An arginine, set between a methionine and a leucine in a short strand, lends a positive charge to a surface of this bacterial rhodanese domain-containing protein that also includes aspartates and nonpolar helical residues. That surface is the target of a 66-residue helical minibinder. All structures and binding effects described here are computed, and none has been measured.

Target sequence: MQIKQITPPEAKAALDADPSAVYLDVRTEMEFAMGHPTGAINVPIASPDSATGGMRLNPDFLAVAQKVLPKDRPIFCGCQVGQRSQMAAQVLVQAGYTNVANVQGGFGGARDTTGWKAAGLPVSSEAGDDVSYAGLRKKAGL

Starting binder sequence: QFNPGENAFLYAYAYQVMQDLKEGRYKTAEEAFDRAKVSKKIRSYARSIMKKDPGKLKREYNKFLQ

Predicted complex (target, then binder):
């Protein structure tokens, strides 16, 4: 499955042009709370696992995403550097999402790719129920 | 058929299911599949992969999550 790749400036322009488009931040709740693209919503693909001290795939990712994101909506998946969001995009496409792209460099940037923040794009720390994972879980009936 | 990237995801997911079962988070793999809402096709491939070398599964898991 070949996932469309898009840069942060391209994603910003697309989000500005289409009110239905969504930046889906698949980073942890802590990463999201510390700063994220303005208007992004948070559904983590993985989260810290206290039992192991490492990361664990979020078993509720699709359950939440499917309740809060219509399948035909343009979705730009972003993480810190681009790897976790590539996985999230693949999961969404396999679940029937038809308009999904991965944001190269994510929020923080990769070795060779400028991220959202370094590109000077709008950043927010808003974590209200409409965007936070806790709020989105509640809307999904979890 | 899954491409190489999709296969890596399936290996990592299969490993996660095995760890969740070992840790008692689910009684059966089917409970894990139901919660994740994965398709019948993904369930079939995950079951097949879960029979494979645990070392390979752990490497794929670590590759994408650490």
């Amino acid at each position: 499955m070949q996932i469309k790749q898009i840069t942060p400036p391209e994603a910003k322009a697309a989000l500005d042009a289409d009110p239905s488009a969504v930046y889906l931040d698949v980073r942890t709740e802590m990463e999201f709370a510390m700063g994220h693209p303005t208007g992004a919503i948070n559904v983590p693909i993985a989260s810290p696992d206290s039992a192991t001290g490492g990361m664990r795939l979020n078993p509720d990712f699709l359950a939440v995403a499917q309740k809060v994101l219509p399948k035909d909506r343009p979705i730009f998946c972003g993480c810190q550097v681009g790897q976790r969001s590539q996985m999230a995009a693949q999961v969404l496409v396999q679940a029937g999402y038809t308009n999904v792209a991965n944001v190269q460099g994510g929020f923080g940037g990769a070795r060779d790719t400028t991220g959202w923040k370094a590109a000077g794009l709008p950043v927010s720390s808003e974590a209200g129920d409409d965007v936070s994972y806790a709020g989105l879980r509640k809307k999904a009936g979890l | 058929q899954f491409n190489p990237g999709e296969n890596a995801f399936l290996y990592a997911y299969a490993y996660q299911v095995m760890q969740d079962l070992k840790e008692g988070r689910y009684k059966t793999a089917e409970e894990a599949f139901d919660r994740a809402k994965v398709s019948k096709k993904i369930r079939s491939y995950a079951r097949s992969i879960m029979k494979k070398d645990p070392g390979k599964l752990k490497r794929e898991y670590n590759k994408f999550l650490q």

In the starting model, binder Gln16 hydrogen-bonds to the backbone of target Leu57, binder Asp20 pairs with target Arg56, and binder Phe9 rests against target Met87 and Val91. Each mutant is made from, and compared with, the best design so far, termed the incumbent.

With F64V, predicted binding is greatly improved. In the binder's fourth helix, valine preserves the contact that phenylalanine makes with target Met87. Elsewhere, binder Gln16 comes to lie against target Arg56, while binder Asn3 loses its hydrogen bond to the backbone of target Met1. The smaller nonpolar group may allow a better fit against the methionine. This mutant becomes the incumbent.

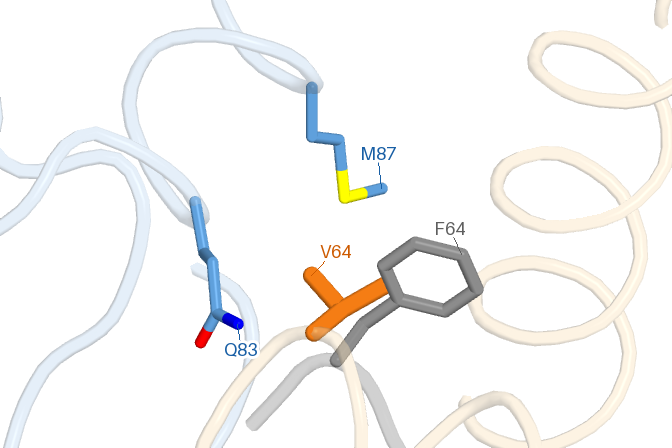
F64V near target Gln83 and Met87, with the old side chain in gray, the new one in orange and target residues in blue. Throughout, dashed lines are the polar contacts of just the one model drawn; the description keeps to bonds found in a majority of the models.

R35H is computed to be strongly unfavorable. Arg35, in the binder's second helix, lies against target Pro59 and forms a salt bridge with target Asp60, whereas the mutant cannot be placed reliably on the target. Histidine, shorter and mostly uncharged, probably cannot reproduce the arginine's interactions.

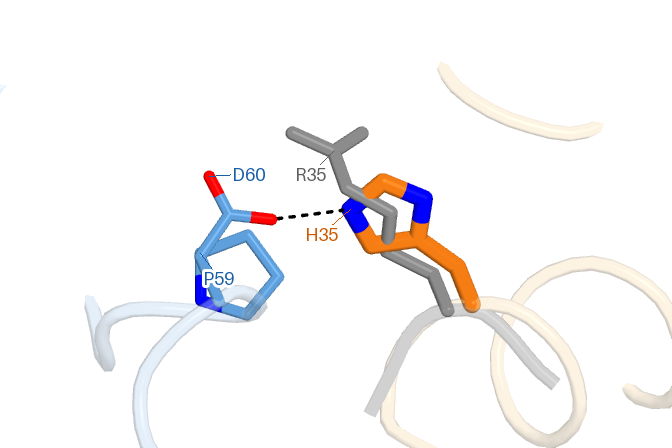
R35H with target Pro59 and Asp60.

A36L leaves predicted binding essentially unchanged. Also in the second helix, the binder's alanine only grazes target Pro59 and Leu62, while leucine settles against Pro59. Binder Ala12 and Tyr13 gain contacts with target Met87 and Leu57, respectively, but binder Tyr61 loses Leu57. The extra bulk seems to redistribute contacts without net benefit, and alanine stays.

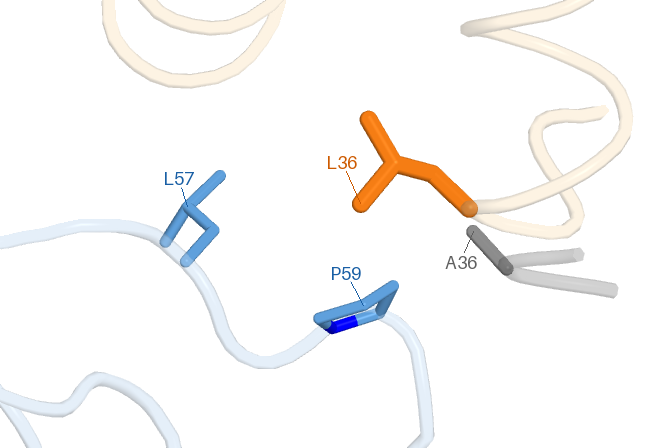
A36L with target Leu57 and Pro59.

The predicted effect of K37R is neutral. At this binder loop position, both side chains lie along target Leu62 and Ala63, and arginine adds a hydrogen bond to target Gln66. Either long, basic residue appears to serve, and the incumbent keeps its lysine.

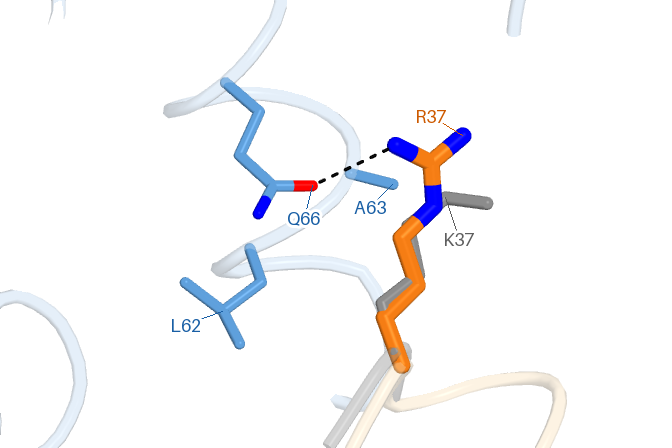
K37R with target Leu62, Ala63 and Gln66.

V64E reduces predicted binding. The binder's glutamate still meets target Met87, and binder Leu65 now reaches it too. The likely cost is chemical, since a carboxylate beside a methionine gives up some contact with water and finds no complementary charge there. Valine is retained.

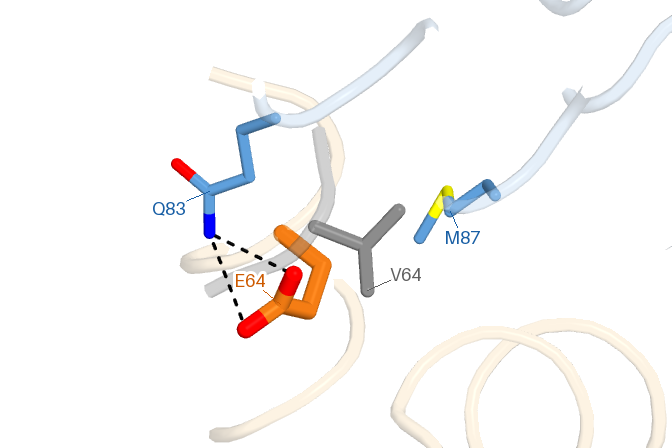
V64E with target Gln83 and Met87.

For R25V, the predicted effect is strongly negative. From a binder loop, Arg25 forms a salt bridge with target Asp49 and lies against target Arg56, despite their like charges. Valine makes no lasting contact with the target, presumably because it lacks both the reach and the charge.

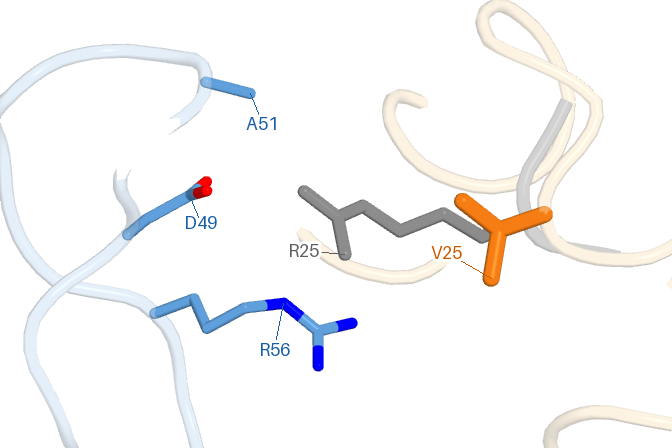
R25V with target Asp49, Ala51 and Arg56.

R25Y is computed to be unfavorable. The binder's tyrosine maintains the contact with target Arg56 and hydrogen-bonds to target Asp49 in place of the salt bridge. Its milder penalty relative to valine suggests that reach and a hydrogen-bond donor recover part of what arginine supplies, with the charge needed for the rest. Arg25 remains.

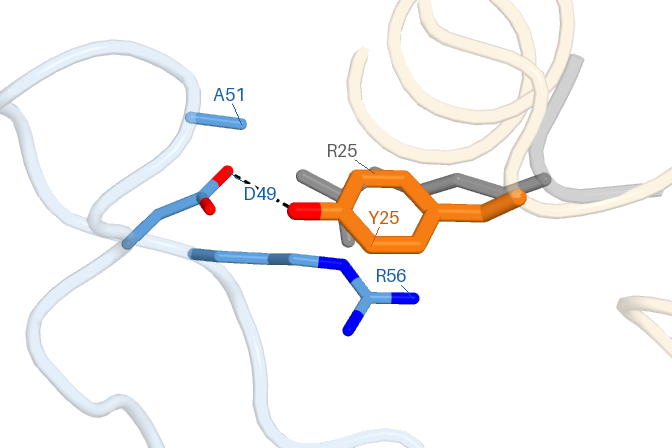
R25Y with target Asp49, Ala51 and Arg56.

Predicted binding is reduced by E6I. In the incumbent, Glu6 sits in the binder's N-terminal loop and only brushes target Gln90 and Gln94. Isoleucine makes fuller contact with Gln94, and binder Asn3 regains its hydrogen bond to the backbone of target Met1. These gains do not explain the outcome, although a nonpolar group may be poorly suited to such polar surroundings.

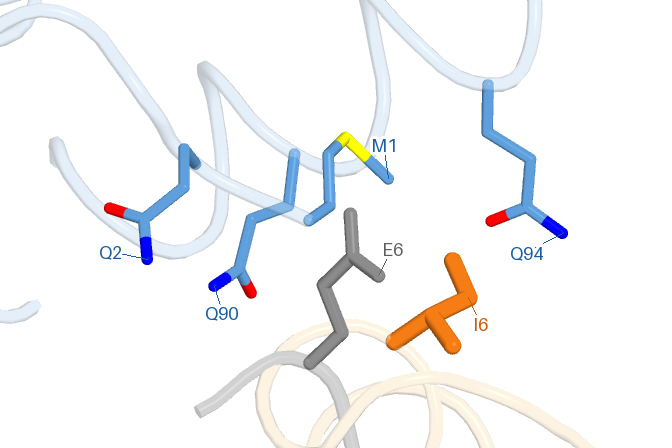
E6I with target Met1, Gln2, Gln90 and Gln94.

Y61F has a positive predicted effect. Removing the hydroxyl from this residue in the binder's fourth helix eliminates a hydrogen bond to the backbone of target Met55, while the ring stays against target Leu57. Binder Glu23 also ceases to sit close to the similarly charged target Asp49. The lost hydrogen bond may not have repaid the cost of taking the hydroxyl out of water. The incumbent now carries F64V/Y61F.

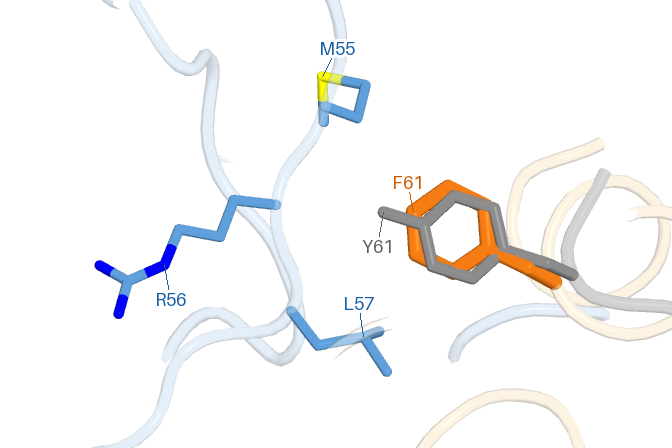
Y61F with target Met55, Arg56 and Leu57.

K37S lowers predicted binding. Whereas the binder's lysine extends across target Leu62 and Ala63, serine only skims Leu62. It appears too short to cover this part of the target helix, and it also lacks the charge shared by lysine and arginine.

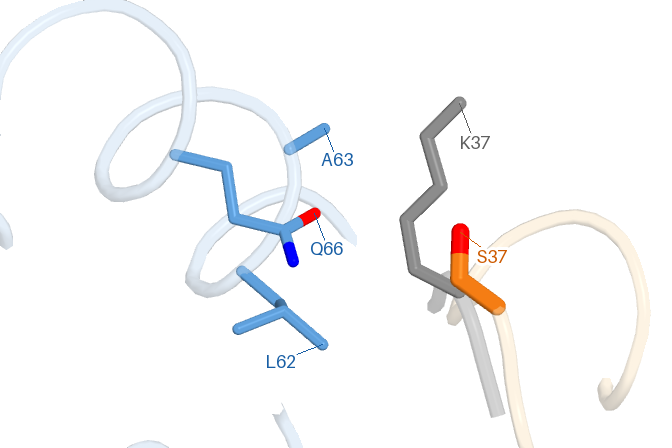
K37S with target Leu62, Ala63 and Gln66.

A36P is computed to be highly unfavorable. The light contacts of binder Ala36 with target Pro59 and Leu62 give way to a model in which the binder's placement is uncertain. Because leucine is tolerated here, the likelier cause is the backbone: proline lacks an amide hydrogen and could distort the helix that presents Arg35.

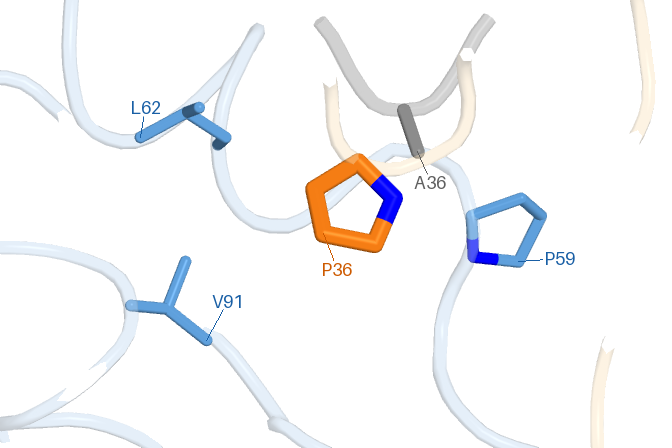
A36P with target Pro59, Leu62 and Val91.

With I42E, predicted binding is improved. Old and new side chains in the binder's third helix make only marginal contact with target Gln94, so the local contacts do not account for the gain. Elsewhere, binder Phe9 picks up target Ile45 and Leu57, and binder Tyr13 reaches target Pro59, although binder Phe61 loses Leu57. The benefit may therefore come indirectly, through the seating of the first helix. F64V/Y61F/I42E becomes the incumbent.

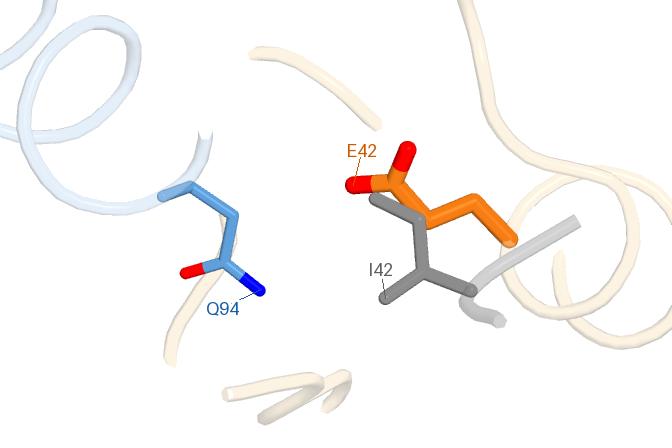
I42E with target Gln94.

K37M sharply reduces predicted binding. Methionine fails to hold the lysine's contacts with target Leu62 and Ala63, and the binder shifts, separating its Phe9 from target Leu57 and its Tyr13 from target Pro59. Since methionine is about as long as lysine, length alone seems insufficient, and a basic tip probably matters.

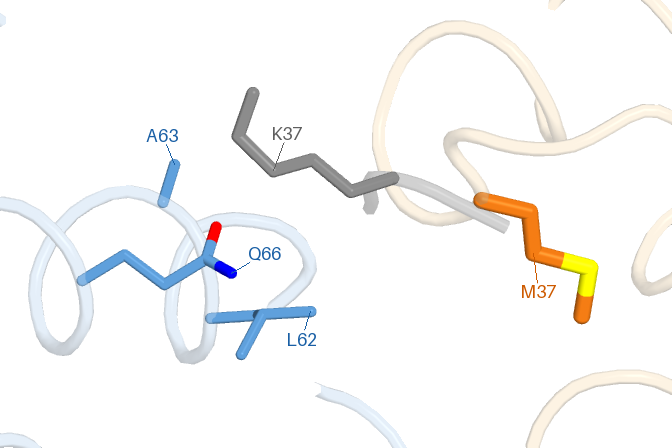
K37M with target Leu62, Ala63 and Gln66.

The predicted effect of R35K is large and negative. The binder's lysine preserves both the contact with target Pro59 and the salt bridge with target Asp60, and it avoids the arginine's proximity to the like charge of target Arg137. The contacts thus leave the loss unexplained. Taken with the histidine result, it suggests a need for the flat guanidinium group of arginine, beyond positive charge alone.

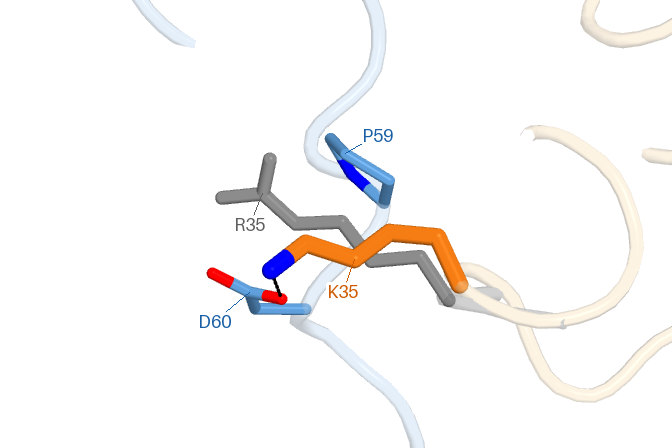
R35K with target Pro59 and Asp60.

V64T is computed to be markedly unfavorable. Binder Val64 rests against target Met87, but with threonine no dependable binding arrangement emerges. The two residues have nearly the same shape, so replacing a methyl with a hydroxyl is the probable cause. This agrees with the penalty for glutamate, although it does not explain why threonine fares worse.

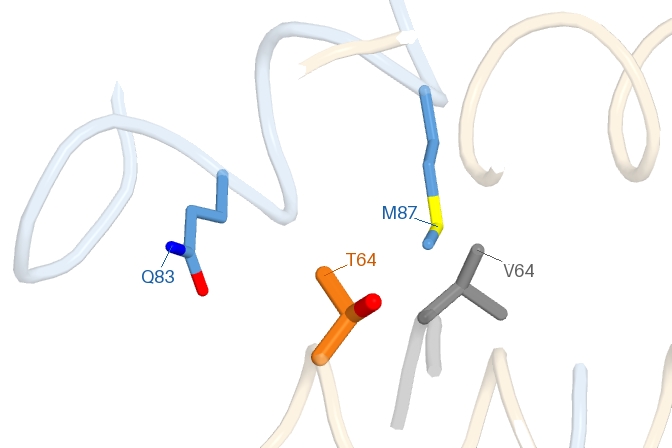
V64T with target Gln83 and Met87.

Under K37G, predicted binding is reduced. The lysine's contacts with target Leu62 and Ala63 disappear and the binder moves, its Phe9 exchanging target Ile45 and Leu57 for Gln86 and Gln90. As with serine and methionine, losing the long, basic side chain seems to weaken an anchor for this loop. The incumbent stands.

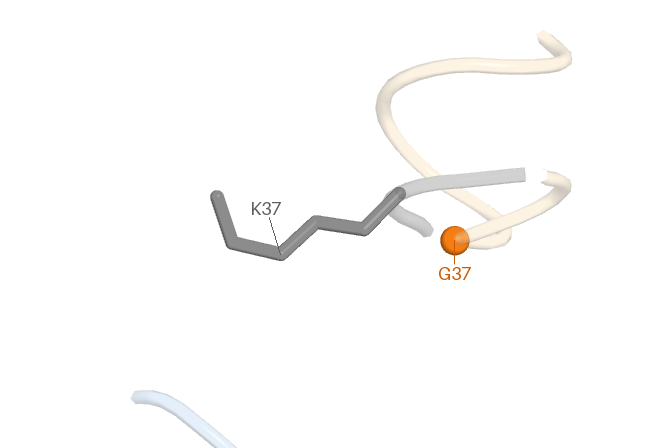
K37G, with the old binder superimposed on the new pose and no target residue near enough to be drawn.

The best design overall is F64V/Y61F/I42E. Its predicted binding is greatly improved over the starting design, and its interface is modelled with confidence.

Final binder sequence: QFNPGENAFLYAYAYQVMQDLKEGRYKTAEEAFDRAKVSKKERSYARSIMKKDPGKLKREFNKVLQ

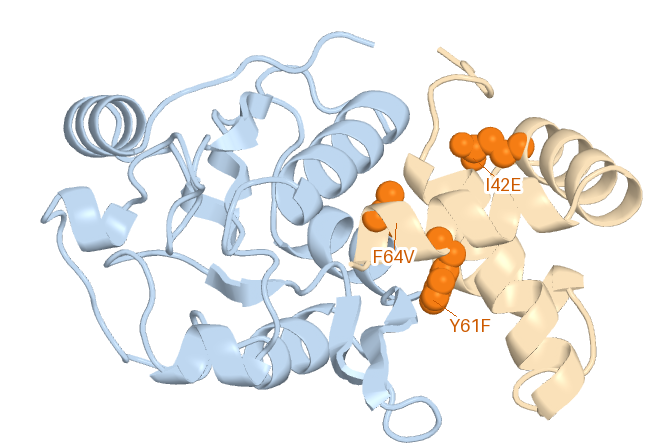
The final complex, with the target in pale blue, the binder in pale orange and the side chains that differ from the start as orange spheres.

For this target, the predictions favor a nonpolar core bordered by specific charged residues. In the modelled core, binder Phe9 spans target Ile45, Leu57, Met87 and Val91, while binder Tyr13, Gln16 and Leu65 gather around target Leu57 and binder Asp20 pairs with target Arg56. These binder residues go unvaried, so their importance is inferred from contacts alone. Among the tested binder positions, 64 favors a compact nonpolar side chain against target Met87, 61 favors phenylalanine over tyrosine, and the peripheral 42 favors glutamate over isoleucine.

At the border, the predictions favor binder arginines at 25 and 35, facing target Asp49 and Asp60, and lysine or arginine at 37, along target Leu62 and Ala63. Binder position 36 accepts alanine or leucine. They disfavor polar groups or phenylalanine at 64, proline at 36, isoleucine in place of Glu6, uncharged residues at 25 or 37, and even the conservative exchange of Arg35 for lysine.